User: The target is a lytic polysaccharide monooxygenase from Morganella morganii.

Target sequence: MTSQNISRCCYVDFPLSYRRSSYDEKNAAAMCGSAQWEPQSIETFSGFPDGKFPPDGRLASGGIERFLPLDTPGDNWHQITVKPGTAMFTWKITAAHKTRNWRYYITRPDWQPGAPLTRASFEPEPFCSYDDKNQVPPQTVTHQCTIPERSGYQVIYGVWEIADTANSFYQVIDVRFD

Starting binder: MSLEEYERILRAHGVKYARVVRENGRLYVIYQGKKSQLFLVYVEDILTLAFKDPEGEIRLVPVKI

Predicted structure:
Amino acid sequence: MTSQNISRCCYVDFPLSYRRSSYDEKNAAAMCGSAQWEPQSIETFSGFPDGKFPPDGRLASGGIERFLPLDTPGDNWHQITVKPGTAMFTWKITAAHKTRNWRYYITRPDWQPGAPLTRASFEPEPFCSYDDKNQVPPQTVTHQCTIPERSGYQVIYGVWEIADTANSFYQVIDVRFD
Amino acid sequence: MSLEEYERILRAHGVKYARVVRENGRLYVIYQGKKSQLFLVYVEDILTLAFKDPEGEIRLVPVKI
Repeated sequence: MTSQNISRCCYVDFPLSYRRSSYDEKNAAAMCGSAQWEPQSIETFSGFPDGKFPPDGRLASGGIERFLPLDTPGDNWHQITVKPGTAMFTWKITAAHKTRNWRYYITRPDWQPGAPLTRASFEPEPFCSYDDKNQVPPQTVTHQCTIPERSGYQVIYGVWEIADTANSFYQVIDVRFD
Repeated sequence: MSLEEYERILRAHGVKYARVVRENGRLYVIYQGKKSQLFLVYVEDILTLAFKDPEGEIRLVPVKI
């Protein structure tokens, strides 16, 4: 498990000056179960936003039984303070794959904070995307994105779509604007 | 639930001669000579075994209580 993965249960280090160790507090570990040890394993069929997978209400877990606690609604997840504008998103990859693209979605401004995450919760278009043209990425991938204007508690959904399988890897990031 | 139980469920739903293995914390099904990842997922509140068969079709097999 790496401390650099984008995950609901793992601190995402942006910018890289923040100390990772403070994110591994007991509350995060207790809420995350298996995801605390393998957040990189949240993988299922590609299909966000237009397809069947991941199912609505299961976007954080991918629908995968052992990750199901990640789908718990509410505002008791650790929320990373962010601002609109330039931000860096970093993925630490344990098994590199030929990659179609990376996409980042954010909840609509009118999403009720803590409500279940469905396709309707998110803007239909990503605010940031990178086309990897079926290339294999390096072990550490960093994307510069422009985070849109929001207030309060919002969720960012990262999608790493694989070229040489029909799968994607999924990550939710709980954020707070203020 | 055991891997043998997953195999029984697959067989009962027409996925015959499938072997289920666990490798590095992931489930795989070996079916018609091809190994593919087997997901245990909830689809519309029904726990379901899901995999992509060798012809590219997603197979959804409900896990009955």

Reply: All structures and binding changes discussed here are computed predictions, not experimental observations.

User: What happens if the binder's leucine 47 goes to phenylalanine and alanine 50 to leucine?

Reply: Predicted binding is weaker. In the starting design, Leu47 grazes the target's Glu65 and Ala50 rests against its Phe45. The mutant cannot be placed reliably. Either larger side chain may crowd the interface, and the starting design remains the baseline.

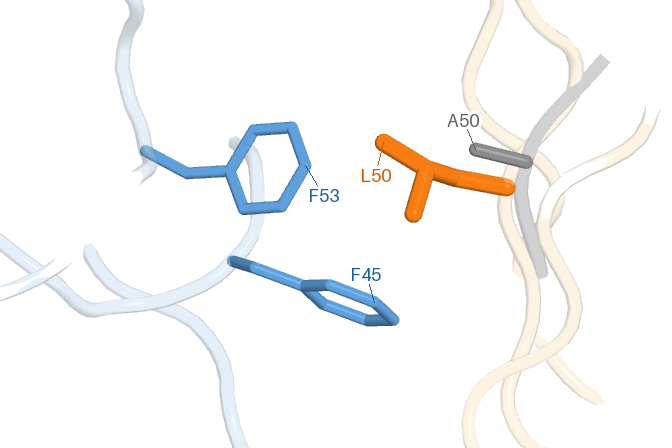
Alanine 50 to leucine near target Phe45 and Phe53, with the old side chain gray, the new one orange and target residues blue. Throughout, dashed lines are the polar contacts of just the one model drawn; some don't hold up in repeat predictions, and the text doesn't count them.

User: What about phenylalanine 39 to histidine with alanine 50 to tyrosine?

Reply: This pair is predicted to be damaging. The binder's Phe39, on its third strand, nestles among the target's Glu43, Thr44, Phe45 and Asn167. The mutant's position is uncertain, but histidine may be too polar for that patch, or tyrosine too bulky beside target Phe45.

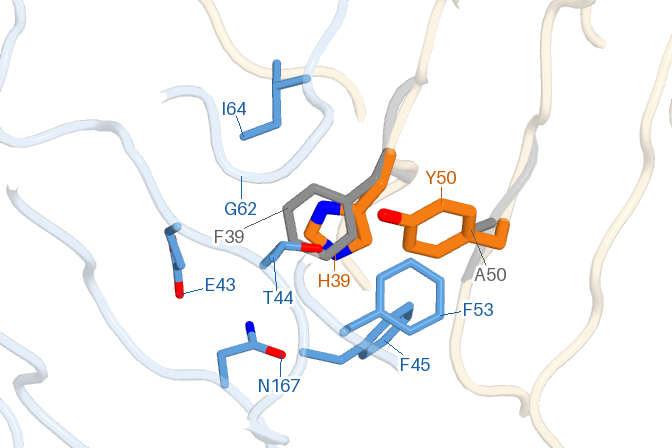
Phenylalanine 39 to histidine and alanine 50 to tyrosine, overlaid on the baseline pose near target Thr44, Phe45 and Phe53.

User: And glycine 25 to alanine with phenylalanine 39 to asparagine?

Reply: Predicted affinity falls, and no dependable binding geometry emerges. The binder's Gly25 lies in a loop with no persistent target contact. Losing the Phe39 ring is the likelier cause, though alanine could also strain the loop.

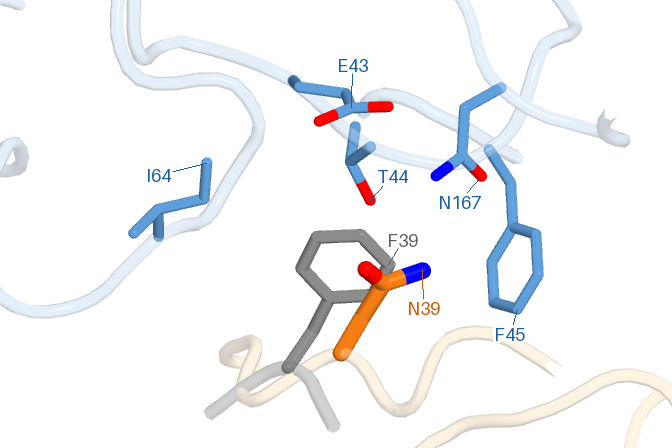
Phenylalanine 39 to asparagine near target Glu43, Thr44, Phe45 and Asn167.

User: How does tyrosine 6 to lysine with tyrosine 42 to valine fare?

Reply: It outperforms the baseline by a wide margin in silico and replaces it. Binder position 6, in the helix, has no lasting target contact before or after. Val42, like the tyrosine, forms a backbone hydrogen bond with target Gly63 and touches target Glu65 and Leu68. The binder's Phe39 now also reaches target Ile64. Valine favors strand conformations and may steady this strand against the target, but neither mutation is tested alone.

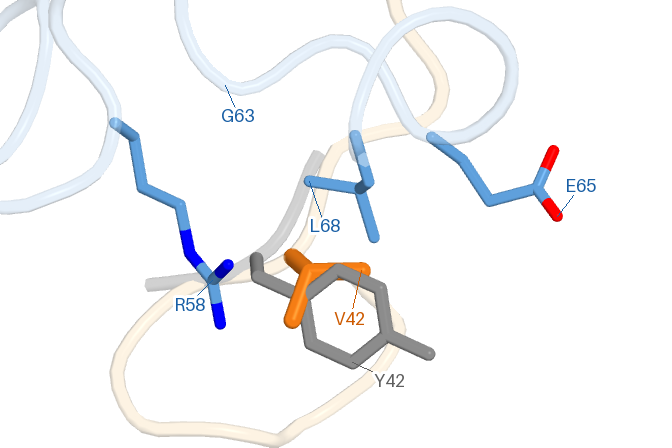
Tyrosine 42 to valine near target Gly63, Glu65 and Leu68.

User: What do phenylalanine 39 to methionine and valine 42 to lysine do?

Reply: They are predicted to destabilize the complex greatly. Met39 keeps the target's Thr44 and Phe45 but loses Glu43, Ile64 and Asn167. Lys42 keeps the bond to target Gly63 and the contact with Leu68, but leaves Glu65 despite their opposite charges. The backbone hydrogen bond from binder Leu40 to target Glu65 also disappears, as do contacts made by binder Val41 and Leu47. Binder Glu44 gains a backbone hydrogen bond to target Arg58, yet these flexible side chains seem to loosen the strand overall.

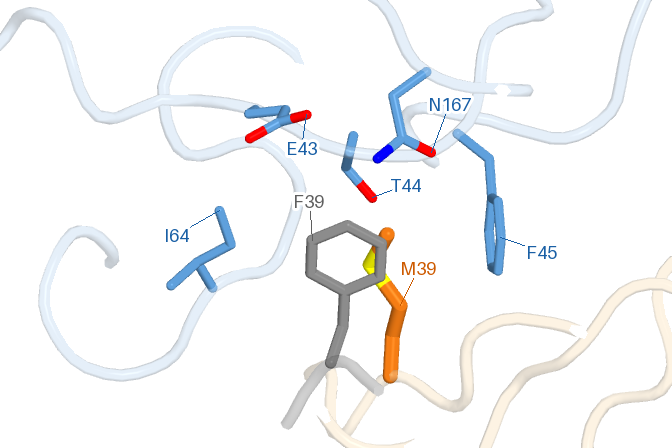
Phenylalanine 39 to methionine near target Thr44, Phe45 and Ile64.

User: What about valine 41 to serine with leucine 47 to tyrosine?

Reply: Predicted binding is much weaker. The binder's Val41 sits against the target's Phe53, Gly63 and Ile64, and its Leu47 against Glu65. The mutant has no reliable placement. Serine probably covers that hydrophobic patch poorly, and tyrosine may fit badly at 47.

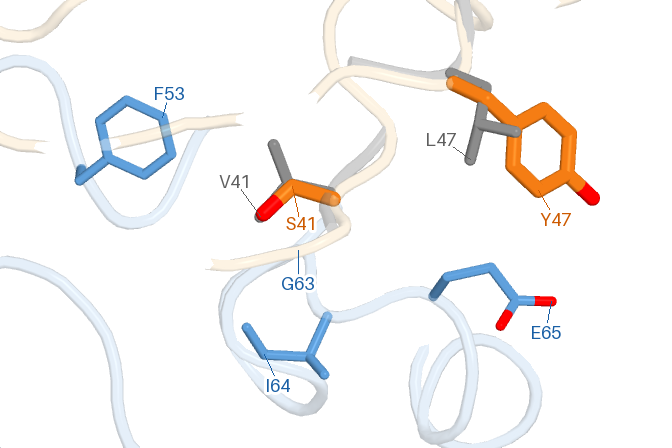
Valine 41 to serine and leucine 47 to tyrosine near target Phe53, Gly63, Ile64 and Glu65.

User: And valine 43 to leucine with alanine 50 to lysine?

Reply: Predicted affinity falls sharply. In the baseline, binder Val43 brushes target Phe53 and Pro55, while Ala50 meets target Phe45. The new contacts cannot be resolved, but lysine would bring bulk and charge to a spot that a methyl group seems to fill.

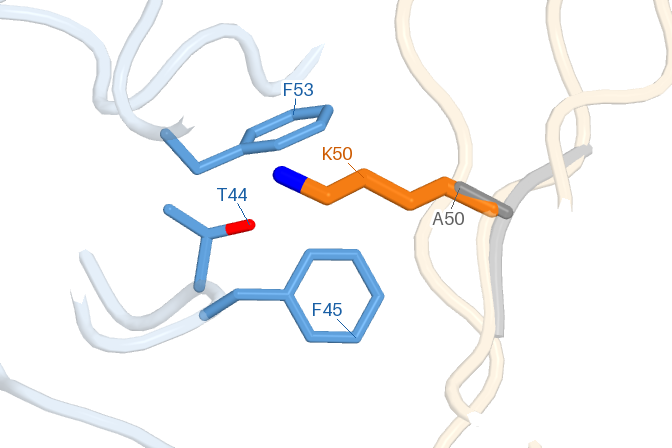
Alanine 50 to lysine, overlaid on the baseline pose near target Thr44, Phe45 and Phe53.

User: How about leucine 47 to glutamine with lysine 52 to phenylalanine?

Reply: The mutant underperforms badly in silico and finds no clear position on the target. Besides replacing the leucine next to target Glu65, it removes a lysine that lies against target Phe45 and Ala166. Lysine's slim carbon chain may fit there where a rigid ring cannot.

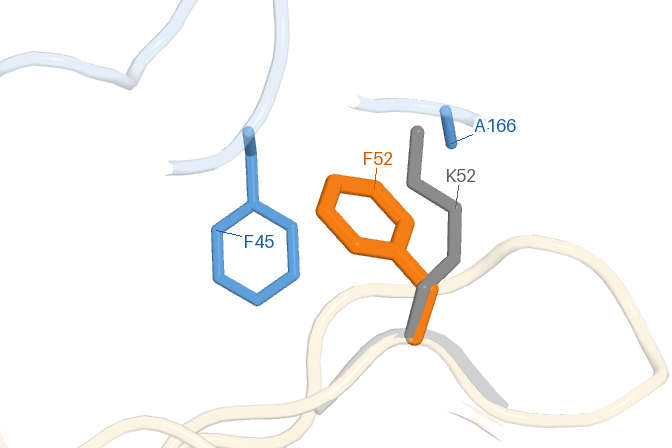
Lysine 52 to phenylalanine, overlaid on the baseline pose near target Phe45 and Ala166.

User: What if phenylalanine 39 goes to tryptophan and lysine 52 to tyrosine?

Reply: That is predicted to be highly damaging. Both original residues touch the target's Phe45, and both replacements are bulkier. With the mutant's placement unresolved, crowding is only a guess, but adding aromatic surface does not help here.

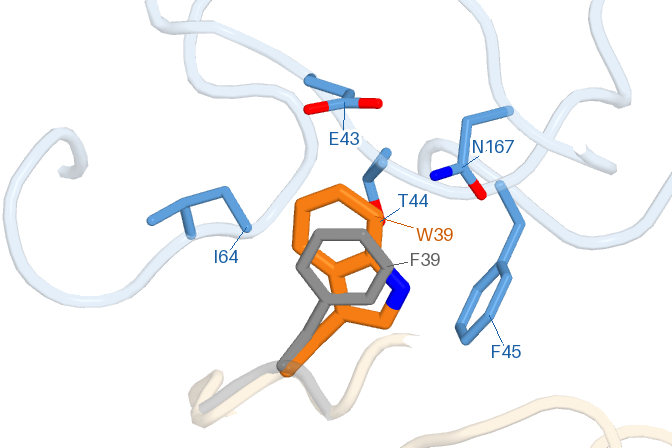
Phenylalanine 39 to tryptophan, overlaid on the baseline pose near target Thr44, Phe45 and Asn167.

User: What comes of isoleucine 58 to leucine with leucine 60 to isoleucine?

Reply: The swap is predicted to destabilize the complex severely. On the binder's fifth strand, Ile58 touches target Phe45 and Phe53, and Leu60 touches Phe53. The mutant has no trustworthy arrangement despite unchanged size and similar hydrophobicity, suggesting that branching matters at one or both positions.

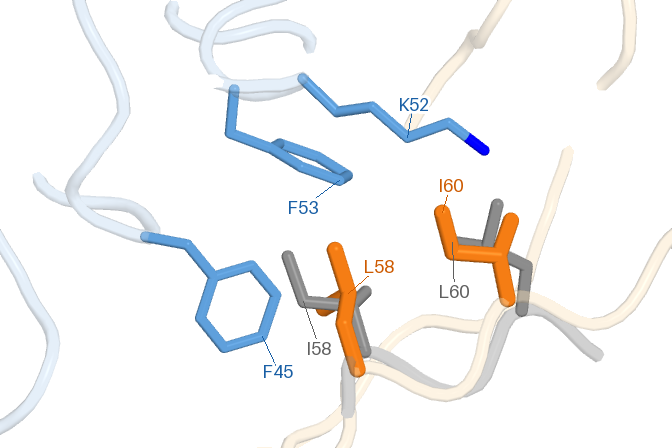
Isoleucine 58 to leucine and leucine 60 to isoleucine near target Phe45 and Phe53.

User: And phenylalanine 39 to histidine with lysine 52 to arginine?

Reply: Predicted binding is far weaker, with no settled geometry. Histidine offers a smaller, more polar ring to the target patch around Phe45 and Ile64. Arginine keeps the charge but brings a broader tip toward target Ala166. Either could be responsible.

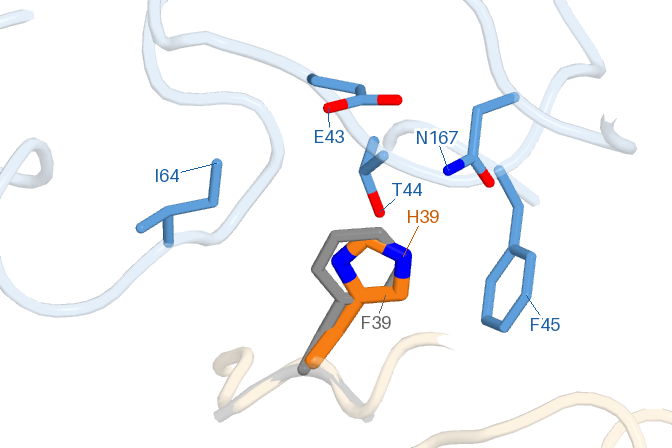
Phenylalanine 39 to histidine near target Thr44, Phe45, Ile64 and Asn167.

User: What about valine 42 to leucine with alanine 50 to valine?

Reply: Predicted affinity drops steeply, and the mutant cannot be positioned with confidence. Leucine lacks the branching near the backbone that may help Val42 hold its strand beside target Gly63. Valine at 50 adds bulk against target Phe45. Every enlargement of Ala50 so far fares poorly, though always alongside another mutation.

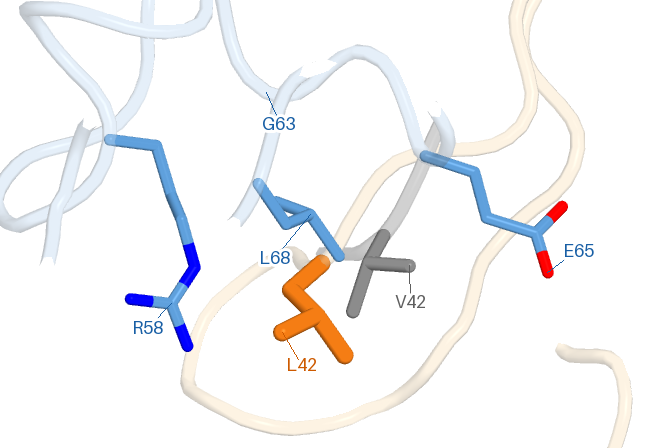
Valine 42 to leucine near target Gly63, Glu65 and Leu68.

User: How does leucine 3 to proline with tyrosine 31 to tryptophan fare?

Reply: It is predicted to be advantageous and becomes the baseline. Position 3 is in the binder's helix and position 31 on its second strand. Neither holds a target contact before or after, so contacts do not explain the gain. Proline often suits the start of a helix, making an effect on the binder's own fold possible.

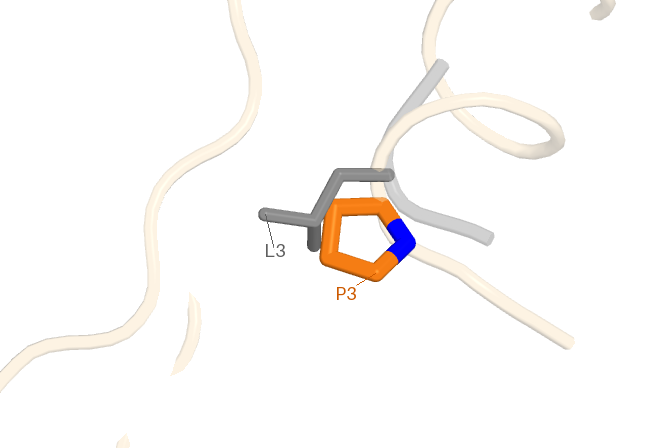
Leucine 3 to proline, with no target residue near enough to show.

User: What about phenylalanine 39 to glutamine with valine 42 to leucine?

Reply: This mutant underperforms heavily in silico. Gln39 hydrogen-bonds to the target's Thr44 and Asn167 and still touches Phe45, but loses Glu43 and Ile64. Leu42 retains valine's contacts. Between them, binder Leu40 loses its backbone bond and side contact with target Glu65, and binder Val41 parts from target Ile64. The new hydrogen bonds apparently cannot make up for the lost ring contacts and looser strand.

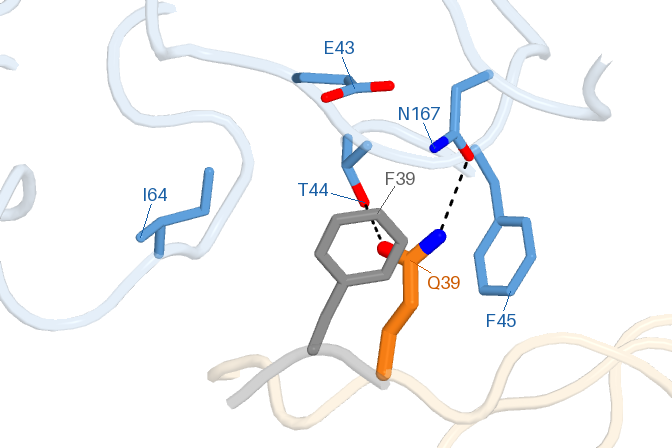
Phenylalanine 39 to glutamine near target Thr44, Phe45 and Asn167.

User: And valine 43 to lysine with isoleucine 58 to methionine?

Reply: Predicted binding is much weaker. Both original residues touch the target's Phe53, and Ile58 also meets its Phe45. The mutant's contacts are uncertain, but long, flexible side chains, one of them charged, may fit these rings less well than compact, branched ones.

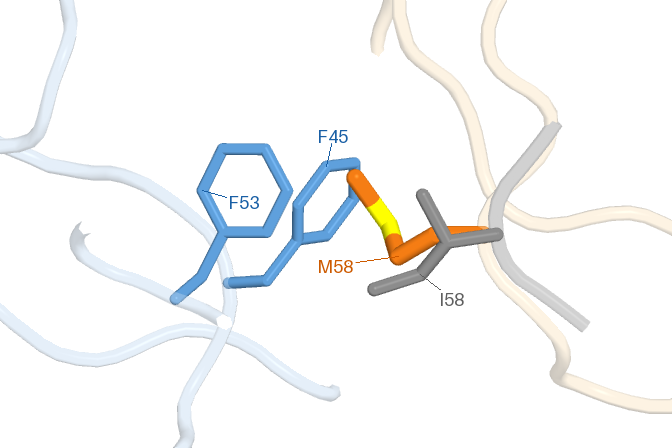
Isoleucine 58 to methionine, overlaid on the baseline pose near target Phe45 and Phe53.

User: What do isoleucine 30 to glutamate and valine 42 to glutamate do?

Reply: They are predicted to be damaging. Glu42 gains a salt bridge with target Arg58 and keeps the Gly63 backbone bond and Leu68 contact, but no longer touches target Glu65. Binder position 30 makes no sustained target contact either way. The lost contact, or a charge disturbing the binder's second strand, may outweigh the salt bridge.

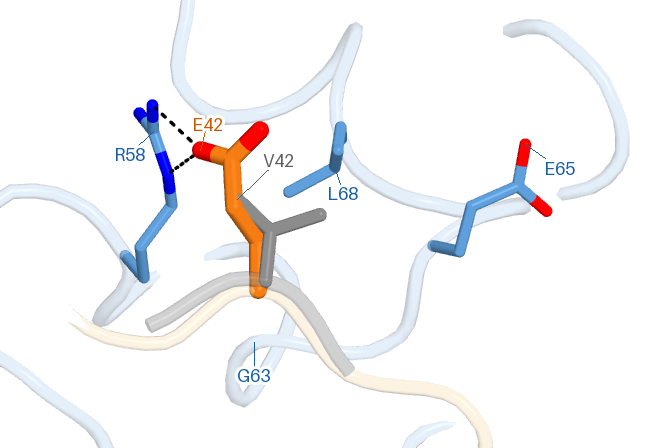
Valine 42 to glutamate near target Arg58, Gly63, Glu65 and Leu68.

User: How about threonine 48 to glutamate with isoleucine 65 to glutamine?

Reply: Predicted affinity rises, and this mutant becomes the baseline. Position 48 is on the binder's fourth strand and position 65 is its last residue. Neither engages the target consistently before or after, so the contacts leave this gain unexplained.

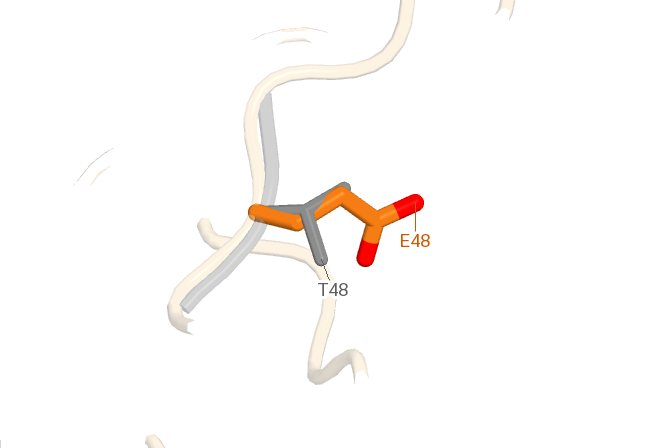
Threonine 48 to glutamate, with no target residue near enough to show.

User: Which design is best overall, and what does this target want from a binder?

Reply: The latest baseline is best, with a confidently modelled interface and much stronger predicted binding than the start. It carries leucine 3 to proline, tyrosine 6 to lysine, tyrosine 31 to tryptophan, tyrosine 42 to valine, threonine 48 to glutamate and isoleucine 65 to glutamine.

Final binder: MSPEEKERILRAHGVKYARVVRENGRLYVIWQGKKSQLFLVVVEDILELAFKDPEGEIRLVPVKQ

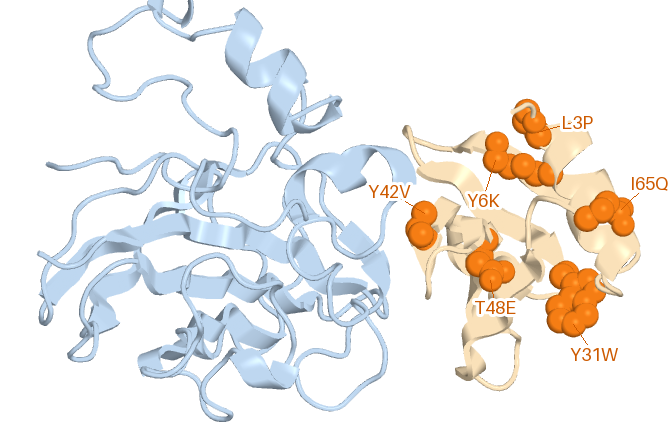
The final complex, with the target pale blue, the binder pale orange and side chains that differ from the start as orange spheres.

The predictions favor a binder strand whose residues 40 and 42 form backbone hydrogen bonds with the target's Glu65 and Gly63. Along it, they favor phenylalanine at 39, reaching target Phe45 and Ile64, and compact valines at 41, 42 and 43. Around the target's Phe45 and Phe53, they favor the binder's small Ala50, slender Lys52 and branched Ile58 and Leu60, with Leu47 beside target Glu65.

Polar contacts from unmutated binder residues complete the final model: Asp45 forms a salt bridge with target Arg58, Arg26 forms one with target Glu43 and hydrogen-bonds to His97, and Gln37 hydrogen-bonds to target Asn167.

Because the mutations come in pairs, these preferences are inferences. The predictions argue against replacing Phe39, enlarging Ala50, putting rings at 47 or 52, or trading close hydrophobic fit for a new polar bond. They favor preserving that central fit while varying positions outside the interface, where all the retained mutations but Val42 lie.